Student: The target is small ribosomal subunit protein bS6 from Aquificota: MRYYELVFVLKPTLTEEEISSKVESVQSLITSNGGEIYNFEKWGRKELAYPIQNFNSGYYFIINFKTENYELPSKLEYNLRLDEDVIRFLAFKTKPPKKEEVKEETSAEKVEAAE

The starting nanobody, numbered sequentially along its chain, is: QVQLQESGGGLVQPGGSLRLSCAASGSTSNISRMGWYRQDPGKGRELVALIGRFGTTLYAGSVKGRFTISRDNAKNTVYLEMSSLKPEDTAVYYCNAQVNYNIYYTEEFWGQGTQVTVSS

Predicted complex (target, then binder):
Amino acid sequence: MRYYELVFVLKPTLTEEEISSKVESVQSLITSNGGEIYNFEKWGRKELAYPIQNFNSGYYFIINFKTENYELPSKLEYNLRLDEDVIRFLAFKTKPPKKEEVKEETSAEKVEAAE
Amino acid sequence: QVQLQESGGGLVQPGGSLRLSCAASGSTSNISRMGWYRQDPGKGRELVALIGRFGTTLYAGSVKGRFTISRDNAKNTVYLEMSSLKPEDTAVYYCNAQVNYNIYYTEEFWGQGTQVTVSS
């Protein structure tokens, strides 16, 4: 079992619906290839230190996942590199989280009481 | 509900240092990212620094290299170490925390702010 963090940045020109659809696509790529997502963070629109593809900002996201499929990070990076809406990404190995830090957030839950 | 309480603001001379703290209380088990924003009178809030649940950081260009964000998840507290302070850093500094309930639903919470004044 290995633990990873993906940081990825979407074009600032995407609508909220397009952003949601793209994030779901990235999450599905992880889960359908043997990854288990245990943390997800929306950081919102942030300025880039340098322009990327003539964009000065982007929507930042973090996904923490674990997997026994050690080819998953490479497959993830390959797919993100080809995705026109993803202007920056980095996947890297991390330490296992403390048990309490992931108790409520180890996987996506069906939407019910929270909405 | 999450409540955020900032401390550590004050008056300092140019080139000086301050350490801001922000303690979260209430329903803190699902806090994901925390961070600091600042606001000049009559302007909107601007990002200073963010830190993820597991330590990934992002800094505004204007503070990179001078400010350091850190957090203590056991205490649900985020810190901002500010050094080489400039008059341009004068602002009200706000603590921010995001709670993630799932991949589609998040909520943000803000503190009341702490004044930082950099003046000779």
């Amino acid at each position: 079992m290995r633990y990873y963090e993906l940081v990825f940045v979407l074009k600032p020109t995407l609508t909220e619906e397009e952003i949601s659809s793209k994030v779901e696509s990235v999450q599905s790529l992880i889960t359908s290839n043997g990854g288990e997502i245990y943390n997800f963070e929306k950081w919102g629109r942030k300025e880039l230190a340098y322009p990327i593809q003539n964009f000065n900002s982007g929507y930042y996201f973090i996904i923490n996942f674990k997997t026994e499929n050690y080819e998953l990070p490479s497959k993830l990076e390959y797919n993100l590199r080809l995705d026109e809406d993803v202007i920056r990404f980095l996947a890297f190995k991390t330490k296992p989280p403390k048990k309490e830090e992931v108790k409520e957030e180890t996987s996506a839950e069906k939407v019910e009481a929270a909405e | 509900q999450v409540q955020l309480q900032e401390s550590g603001g004050g008056l300092v001379q140019p080139g000086g240092s301050l350490r801001l703290s922000c303690a979260a209380s209430g329903s803190t088990s699902n806090i994901s990212r925390m961070g600091w924003y600042r606001q000049d009178p009559g302007k909107g809030r601007e990002l200073v620094a963010l830190i993820g649940r597991f330590g990934t950081t992002l800094y505004a260009g204007s503070v990179k290299g001078r400010f350091t964000i850190s957090r203590d998840n056991a205490k649900n507290t985020v810190y901002l170490e500010m050094s080489s302070l400039k008059p341009e850093d004068t602002a009200v500094y706000y603590c921010n925390a995001q709670v993630n309930y799932n991949i589609y639903y998040t909520e943000e919470f803000w503190g009341q702010g702490t004044q930082v004044t950099v003046s000779s």

Tutor: Every structure and binding outcome here comes from prediction, with nothing measured.

Student: What does G52Y, in the binder's CDR2, do in the first round?

Tutor: It gives a large predicted loss. Gly52 only grazes target Glu41 and Trp43, and with tyrosine the binder has no reliable placement. There is probably too little room for a ring, so the starting design remains the baseline.

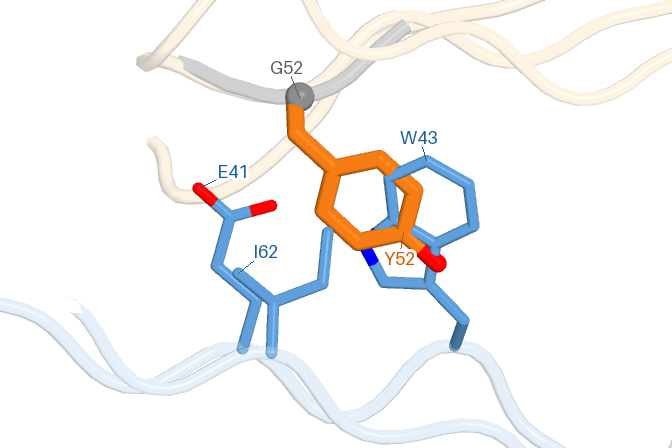
G52Y is laid onto the earlier pose, with the old residue gray, the new one orange, and target Glu41, Trp43 and Ile62 blue. Here and below, any dashes link polar atoms that lie close in one sampled model; the discussion ignores those that don't recur across predictions.

Student: What about R33P in CDR1?

Tutor: It scores above the baseline and is carried forward. Proline packs against target Trp43, as arginine does. Binder Ser32 gains a hydrogen bond to target Glu41, while binder Ile103 loses contact with target Phe40. A compact, rigid ring may suit the tryptophan surface better than a long, charged chain.

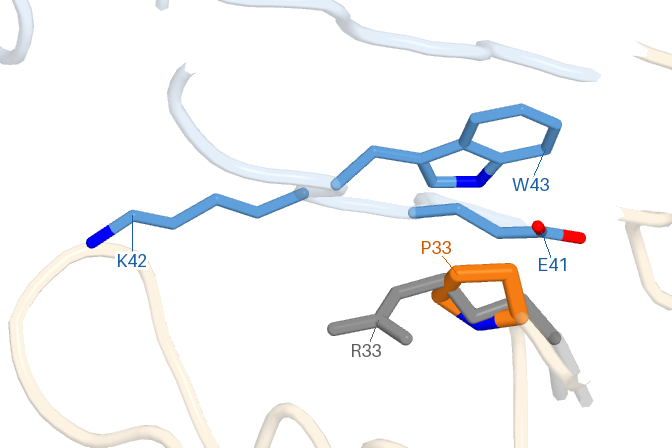
R33P is shown with target Glu41, Lys42 and Trp43.

Student: And L58V in CDR2?

Tutor: That is computed to be unfavorable, so leucine stays. Leu58 reaches target Trp43, Lys46 and Tyr60, whereas valine keeps only Trp43 and the pose shifts. Both are hydrophobic, but valine seems too short to span this patch.

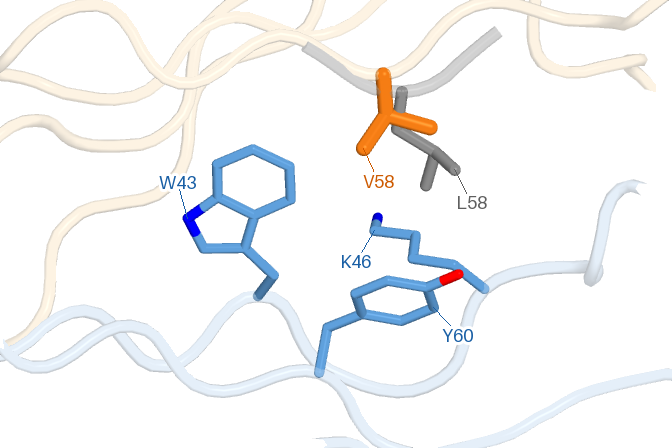
L58V is shown with target Trp43, Lys46 and Tyr60.

Student: How does N100T in CDR3 fare?

Tutor: It is a predicted gain and joins the baseline. Threonine keeps the hydrogen bond to the backbone of target Lys42, while its packing moves from Lys42 to Phe40 and Glu41. Its hydroxyl and methyl groups plausibly serve both purposes. Elsewhere, binder Ile103 regains target Phe40, and binder Arg53 and Tyr104 form hydrogen bonds to the target's Glu101 backbone and Glu24, respectively.

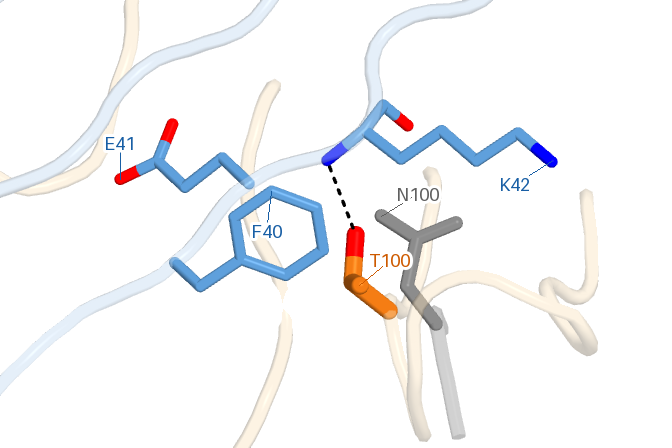
N100T appears beside target Phe40, Glu41 and Lys42.

Student: What comes of S29N in CDR1?

Tutor: It scores level with the baseline and is not kept. Neither residue contacts the target consistently. Neighboring binder Asn30 picks up packing against target Lys103, without evident benefit.

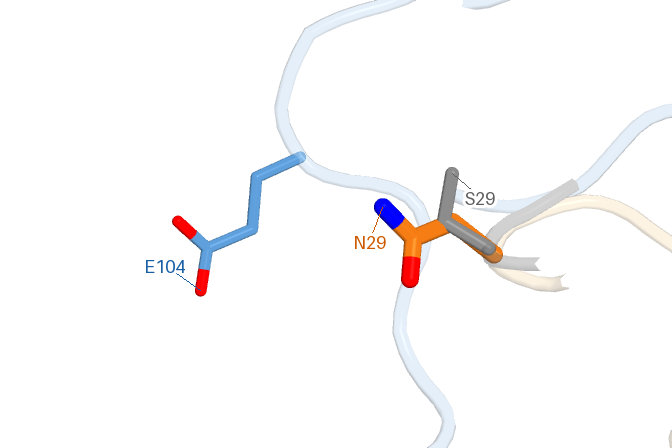
S29N is shown with target Glu104.

Student: And T100W, back in CDR3?

Tutor: It scores far below the baseline, so threonine stays. Tryptophan packs against target Phe40 and bonds to its backbone, but gives up the Glu41 contact and the Lys42 backbone bond. The pose moves, and hydrogen bonds from binder Arg53 to target Glu101 and binder Gln98 to target Lys46 disappear. The bulky ring probably forces this rearrangement.

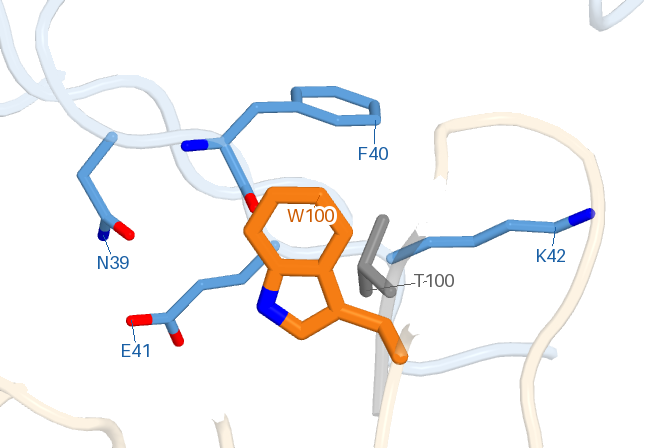
T100W appears with target Asn39, Phe40, Glu41 and Lys42.

Student: What does I103V do in the same loop?

Tutor: It is computed to be neutral, and Ile103 remains. Both residues rest against target Ser20, Val23 and Phe40 and hydrogen-bond through their backbone to Lys42; valine also touches Glu24. This patch between helix and strand apparently tolerates a smaller hydrophobic group.

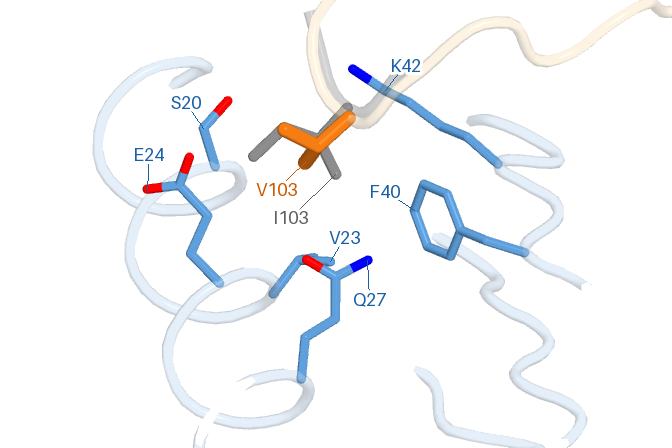
I103V is shown with target Ser20, Val23, Glu24, Phe40 and Lys42.

Student: How about Q98Y, also in CDR3?

Tutor: That substitution is a predicted loss and is dropped. Gln98 hydrogen-bonds to target Lys46 and the Trp43 backbone, while tyrosine keeps only the Lys46 bond. The binder shifts, and its Thr56, Thr100 and Ile103 lose packing with target Ile62, Glu41 and Ser20, respectively. A slim, flexible amide seems to fit better than a rigid ring.

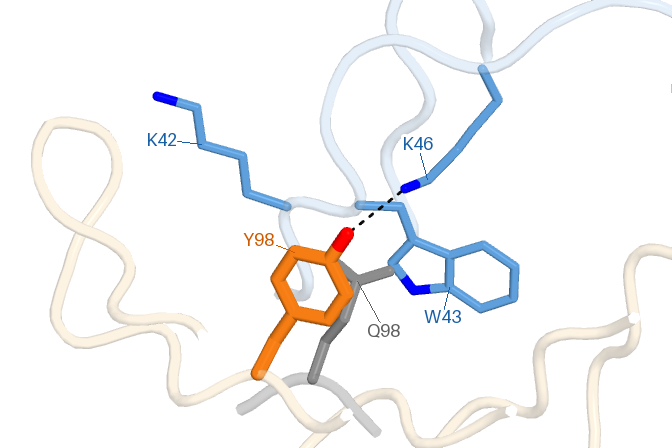
Q98Y appears beside target Lys42, Trp43 and Lys46.

Student: What happens with G52W in CDR2?

Tutor: It is computed to be strongly unfavorable, and glycine stays. Its light touch on target Glu41 and Trp43 gives way to a complex that cannot be modelled with confidence. As with tyrosine, crowding is the likely cause.

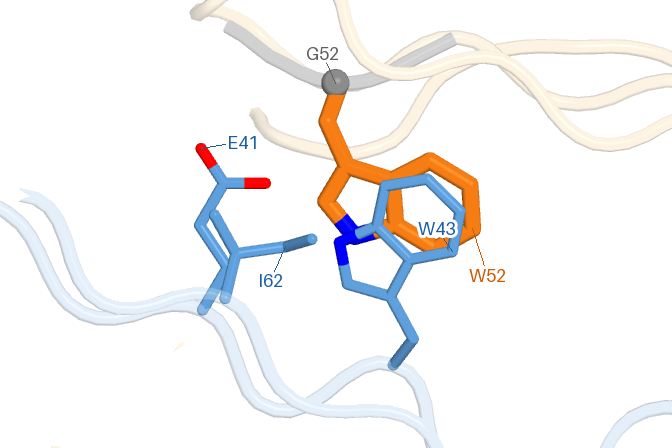
G52W is laid onto the earlier pose beside target Glu41, Trp43 and Ile62.

Student: And S29K in CDR1?

Tutor: There is no clear predicted change, so serine stays. Lysine finds no lasting partner on the target despite its positive charge. Binder Arg53 loses its bond to the target's Glu101 backbone at no apparent cost.

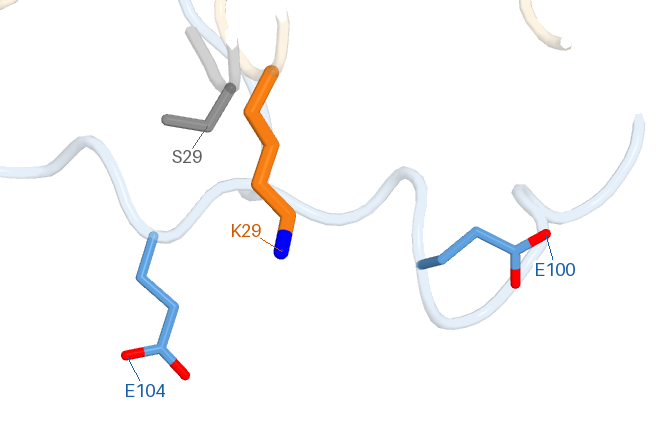
S29K is shown with target Glu100 and Glu104.

Student: What does the round with F54I, in CDR2, show?

Tutor: A large predicted loss, leaving the baseline unchanged. Phe54 lies against target Tyr38, Asn39, Asn64, Pro97 and Glu101, and isoleucine retains only Asn64. The pose shifts, binder Arg53 and Thr56 change partners, and binder Thr100 leaves target Phe40. A branched chain probably cannot cover the surface that the flat ring does.

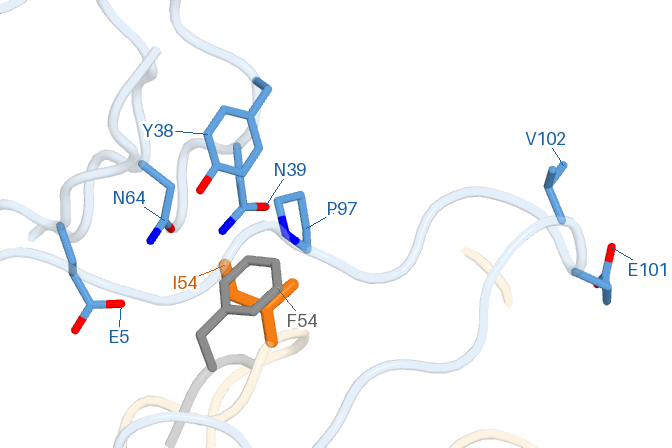
F54I appears with target Tyr38, Asn39, Asn64, Pro97 and Glu101.

Student: What about N102S in CDR3?

Tutor: It scores about the same and is not adopted. Either residue just brushes target Phe40, so although the pose moves, this side chain seems to contribute little.

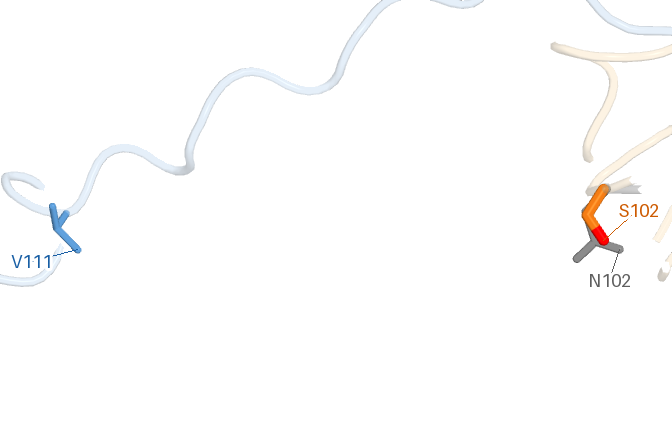
N102S is shown with target Val111.

Student: And Y105E, further along that loop?

Tutor: The prediction is neutral, and tyrosine remains. Neither residue holds a steady contact with the target here, which may explain why exchanging an aromatic ring for a negative charge matters so little.

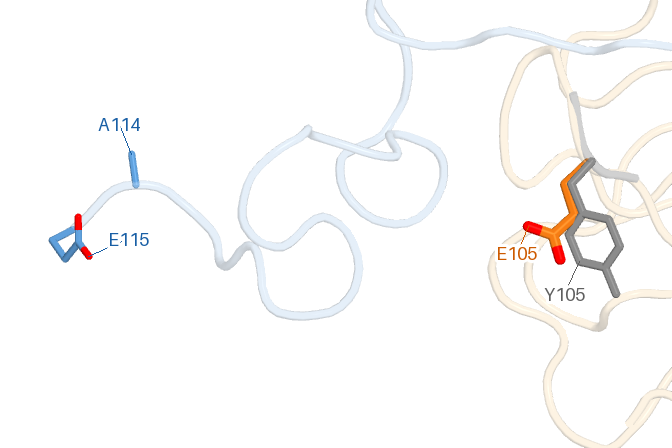
Y105E is shown with target Ala114 and Glu115.

Student: How does G52T in CDR2 turn out?

Tutor: It scores on a par with the baseline, which keeps glycine. Threonine packs against target Trp43. Binder Arg53 trades its backbone bond to target Glu41 for a bond to Asn39, while binder Ser32 and Thr56 lose packing with target Glu41 and Ile62, respectively. There appears to be room for a small side chain, with some adjustment.

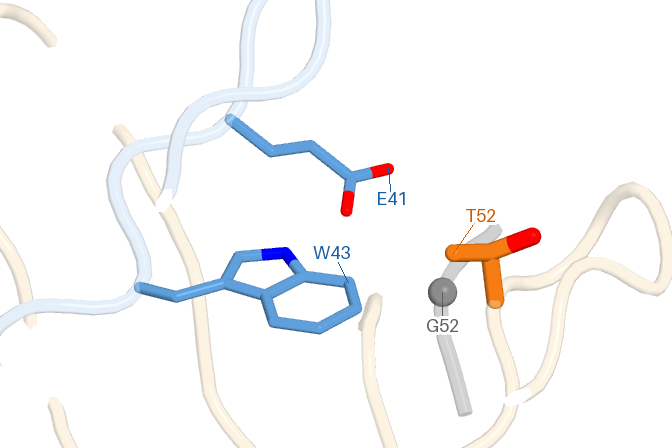
G52T appears beside target Glu41 and Trp43.

Student: What does F54Y do nearby?

Tutor: It is computed to be neutral and is not carried forward. Tyrosine preserves the packing with target Tyr38, Asn39, Asn64 and Pro97, missing only Glu101. That suggests the shared aromatic ring does the work.

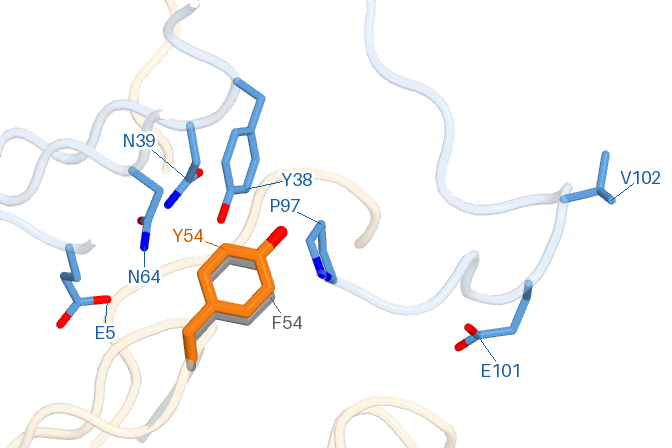
F54Y is shown with target Tyr38, Asn39, Asn64, Pro97 and Glu101.

Student: And F54L?

Tutor: It scores far below the baseline, so phenylalanine stays. Leucine keeps target Asn39, Asn64 and Glu101 but misses Tyr38 and Pro97. Binder Thr56 gains target Trp43, yet binder Thr100 loses target Phe40 and Glu41, and binder Ile103 loses target Val23. Both aromatic residues reach Tyr38 and Pro97 and neither aliphatic one does, so hydrophobicity alone seems insufficient.

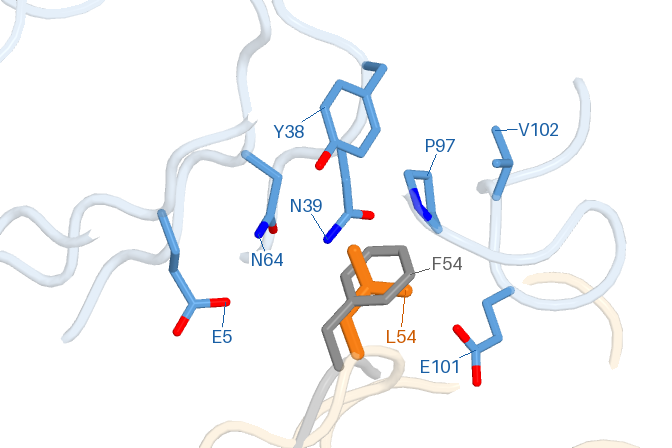
F54L appears with target Tyr38, Asn39, Asn64, Pro97 and Glu101.

Student: What comes of N30G in CDR1?

Tutor: Neither a predicted gain nor a loss, and asparagine stays. Asn30 only skims target Glu104 and Thr106, and glycine makes no regular contact, so there is probably little to lose.

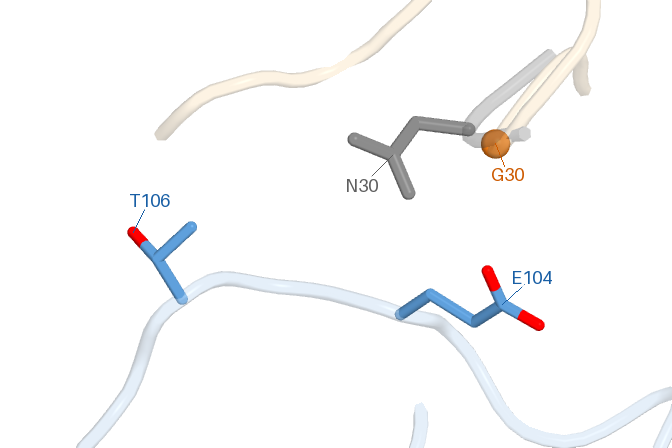
N30G is shown with target Glu104 and Thr106.

Student: How about I103L in CDR3?

Tutor: It scores level, and isoleucine is retained. Leucine keeps the packing with target Ser20, Val23 and Phe40 and the bond to Lys42, and adds Glu24, while binder Thr56 loses target Ile62. The exact branching at position 103 seems unimportant.

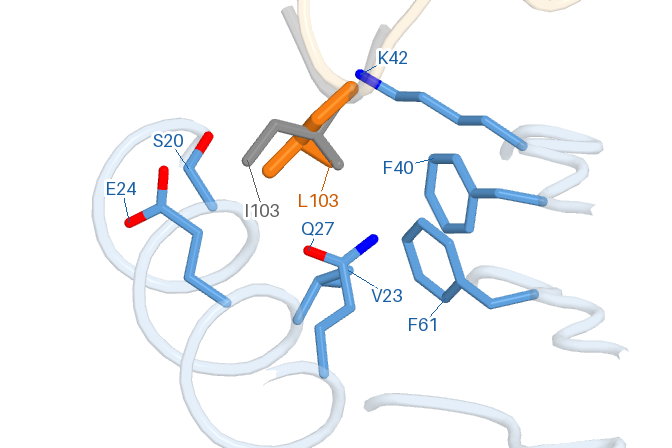
I103L appears with target Ser20, Val23, Glu24, Phe40 and Lys42.

Student: And S32G in CDR1?

Tutor: It is computed to be favorable and becomes the baseline. Serine packs against and hydrogen-bonds to target Glu41, which glycine hardly reaches. Binder Pro33 now packs against Glu41, and binder Asn73 against target Glu101. However, binder Leu50 loses target Lys46, and binder Gln98 loses its bonds to target Trp43 and Lys46. Glycine may let the loop settle differently, but the contacts alone do not explain the gain.

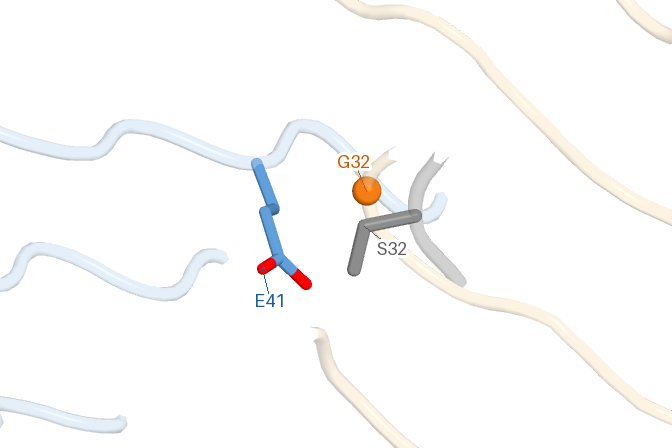
S32G is shown with target Glu41.

Student: Which design is best overall?

Tutor: The one carrying S32G, R33P and N100T, which has a confidently predicted interface and scores far above the start: QVQLQESGGGLVQPGGSLRLSCAASGSTSNIGPMGWYRQDPGKGRELVALIGRFGTTLYAGSVKGRFTISRDNAKNTVYLEMSSLKPEDTAVYYCNAQVTYNIYYTEEFWGQGTQVTVSS

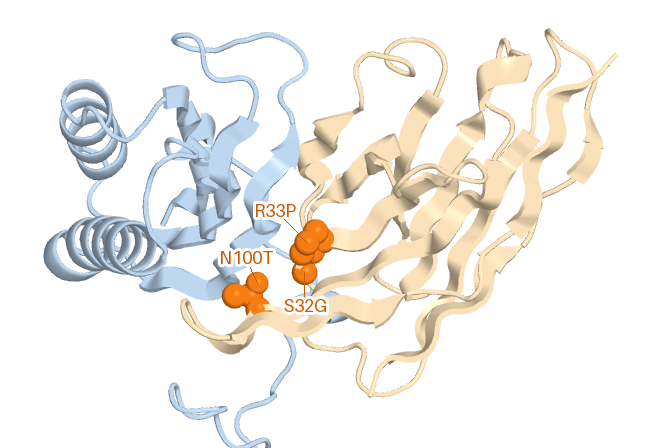
The final complex shows the target in pale blue and the binder in pale orange, with orange spheres marking the substituted residues.

Student: So what does this target want from a binder?

Tutor: The predictions favor covering its strands with closely fitting side chains. Binder position 54 needs an aromatic ring, phenylalanine or tyrosine, against target Tyr38, Asn39, Asn64 and Pro97. Target Trp43 takes nonpolar packing from binder Pro33, Leu50 and Leu58, the last long enough to reach Lys46 and Tyr60 too. Glycine is favored at binder position 32, at least beside Pro33.

In CDR3, they favor threonine at 100 and glutamine at 98, both bonding to the target's Lys42 backbone in the final model, and isoleucine, valine or leucine at 103 against target Ser20, Val23 and Phe40. Binder Tyr37, Arg53, Thr56 and Tyr104 add modelled hydrogen bonds, though no round tests those positions.

They disfavor large rings at binder positions 52, 98 and 100, aliphatic replacements at 54, and shortening Leu58 to valine. The substitutions tried at 29, 30, 102 and 105, where contact is slight or absent, leave predicted binding about the same.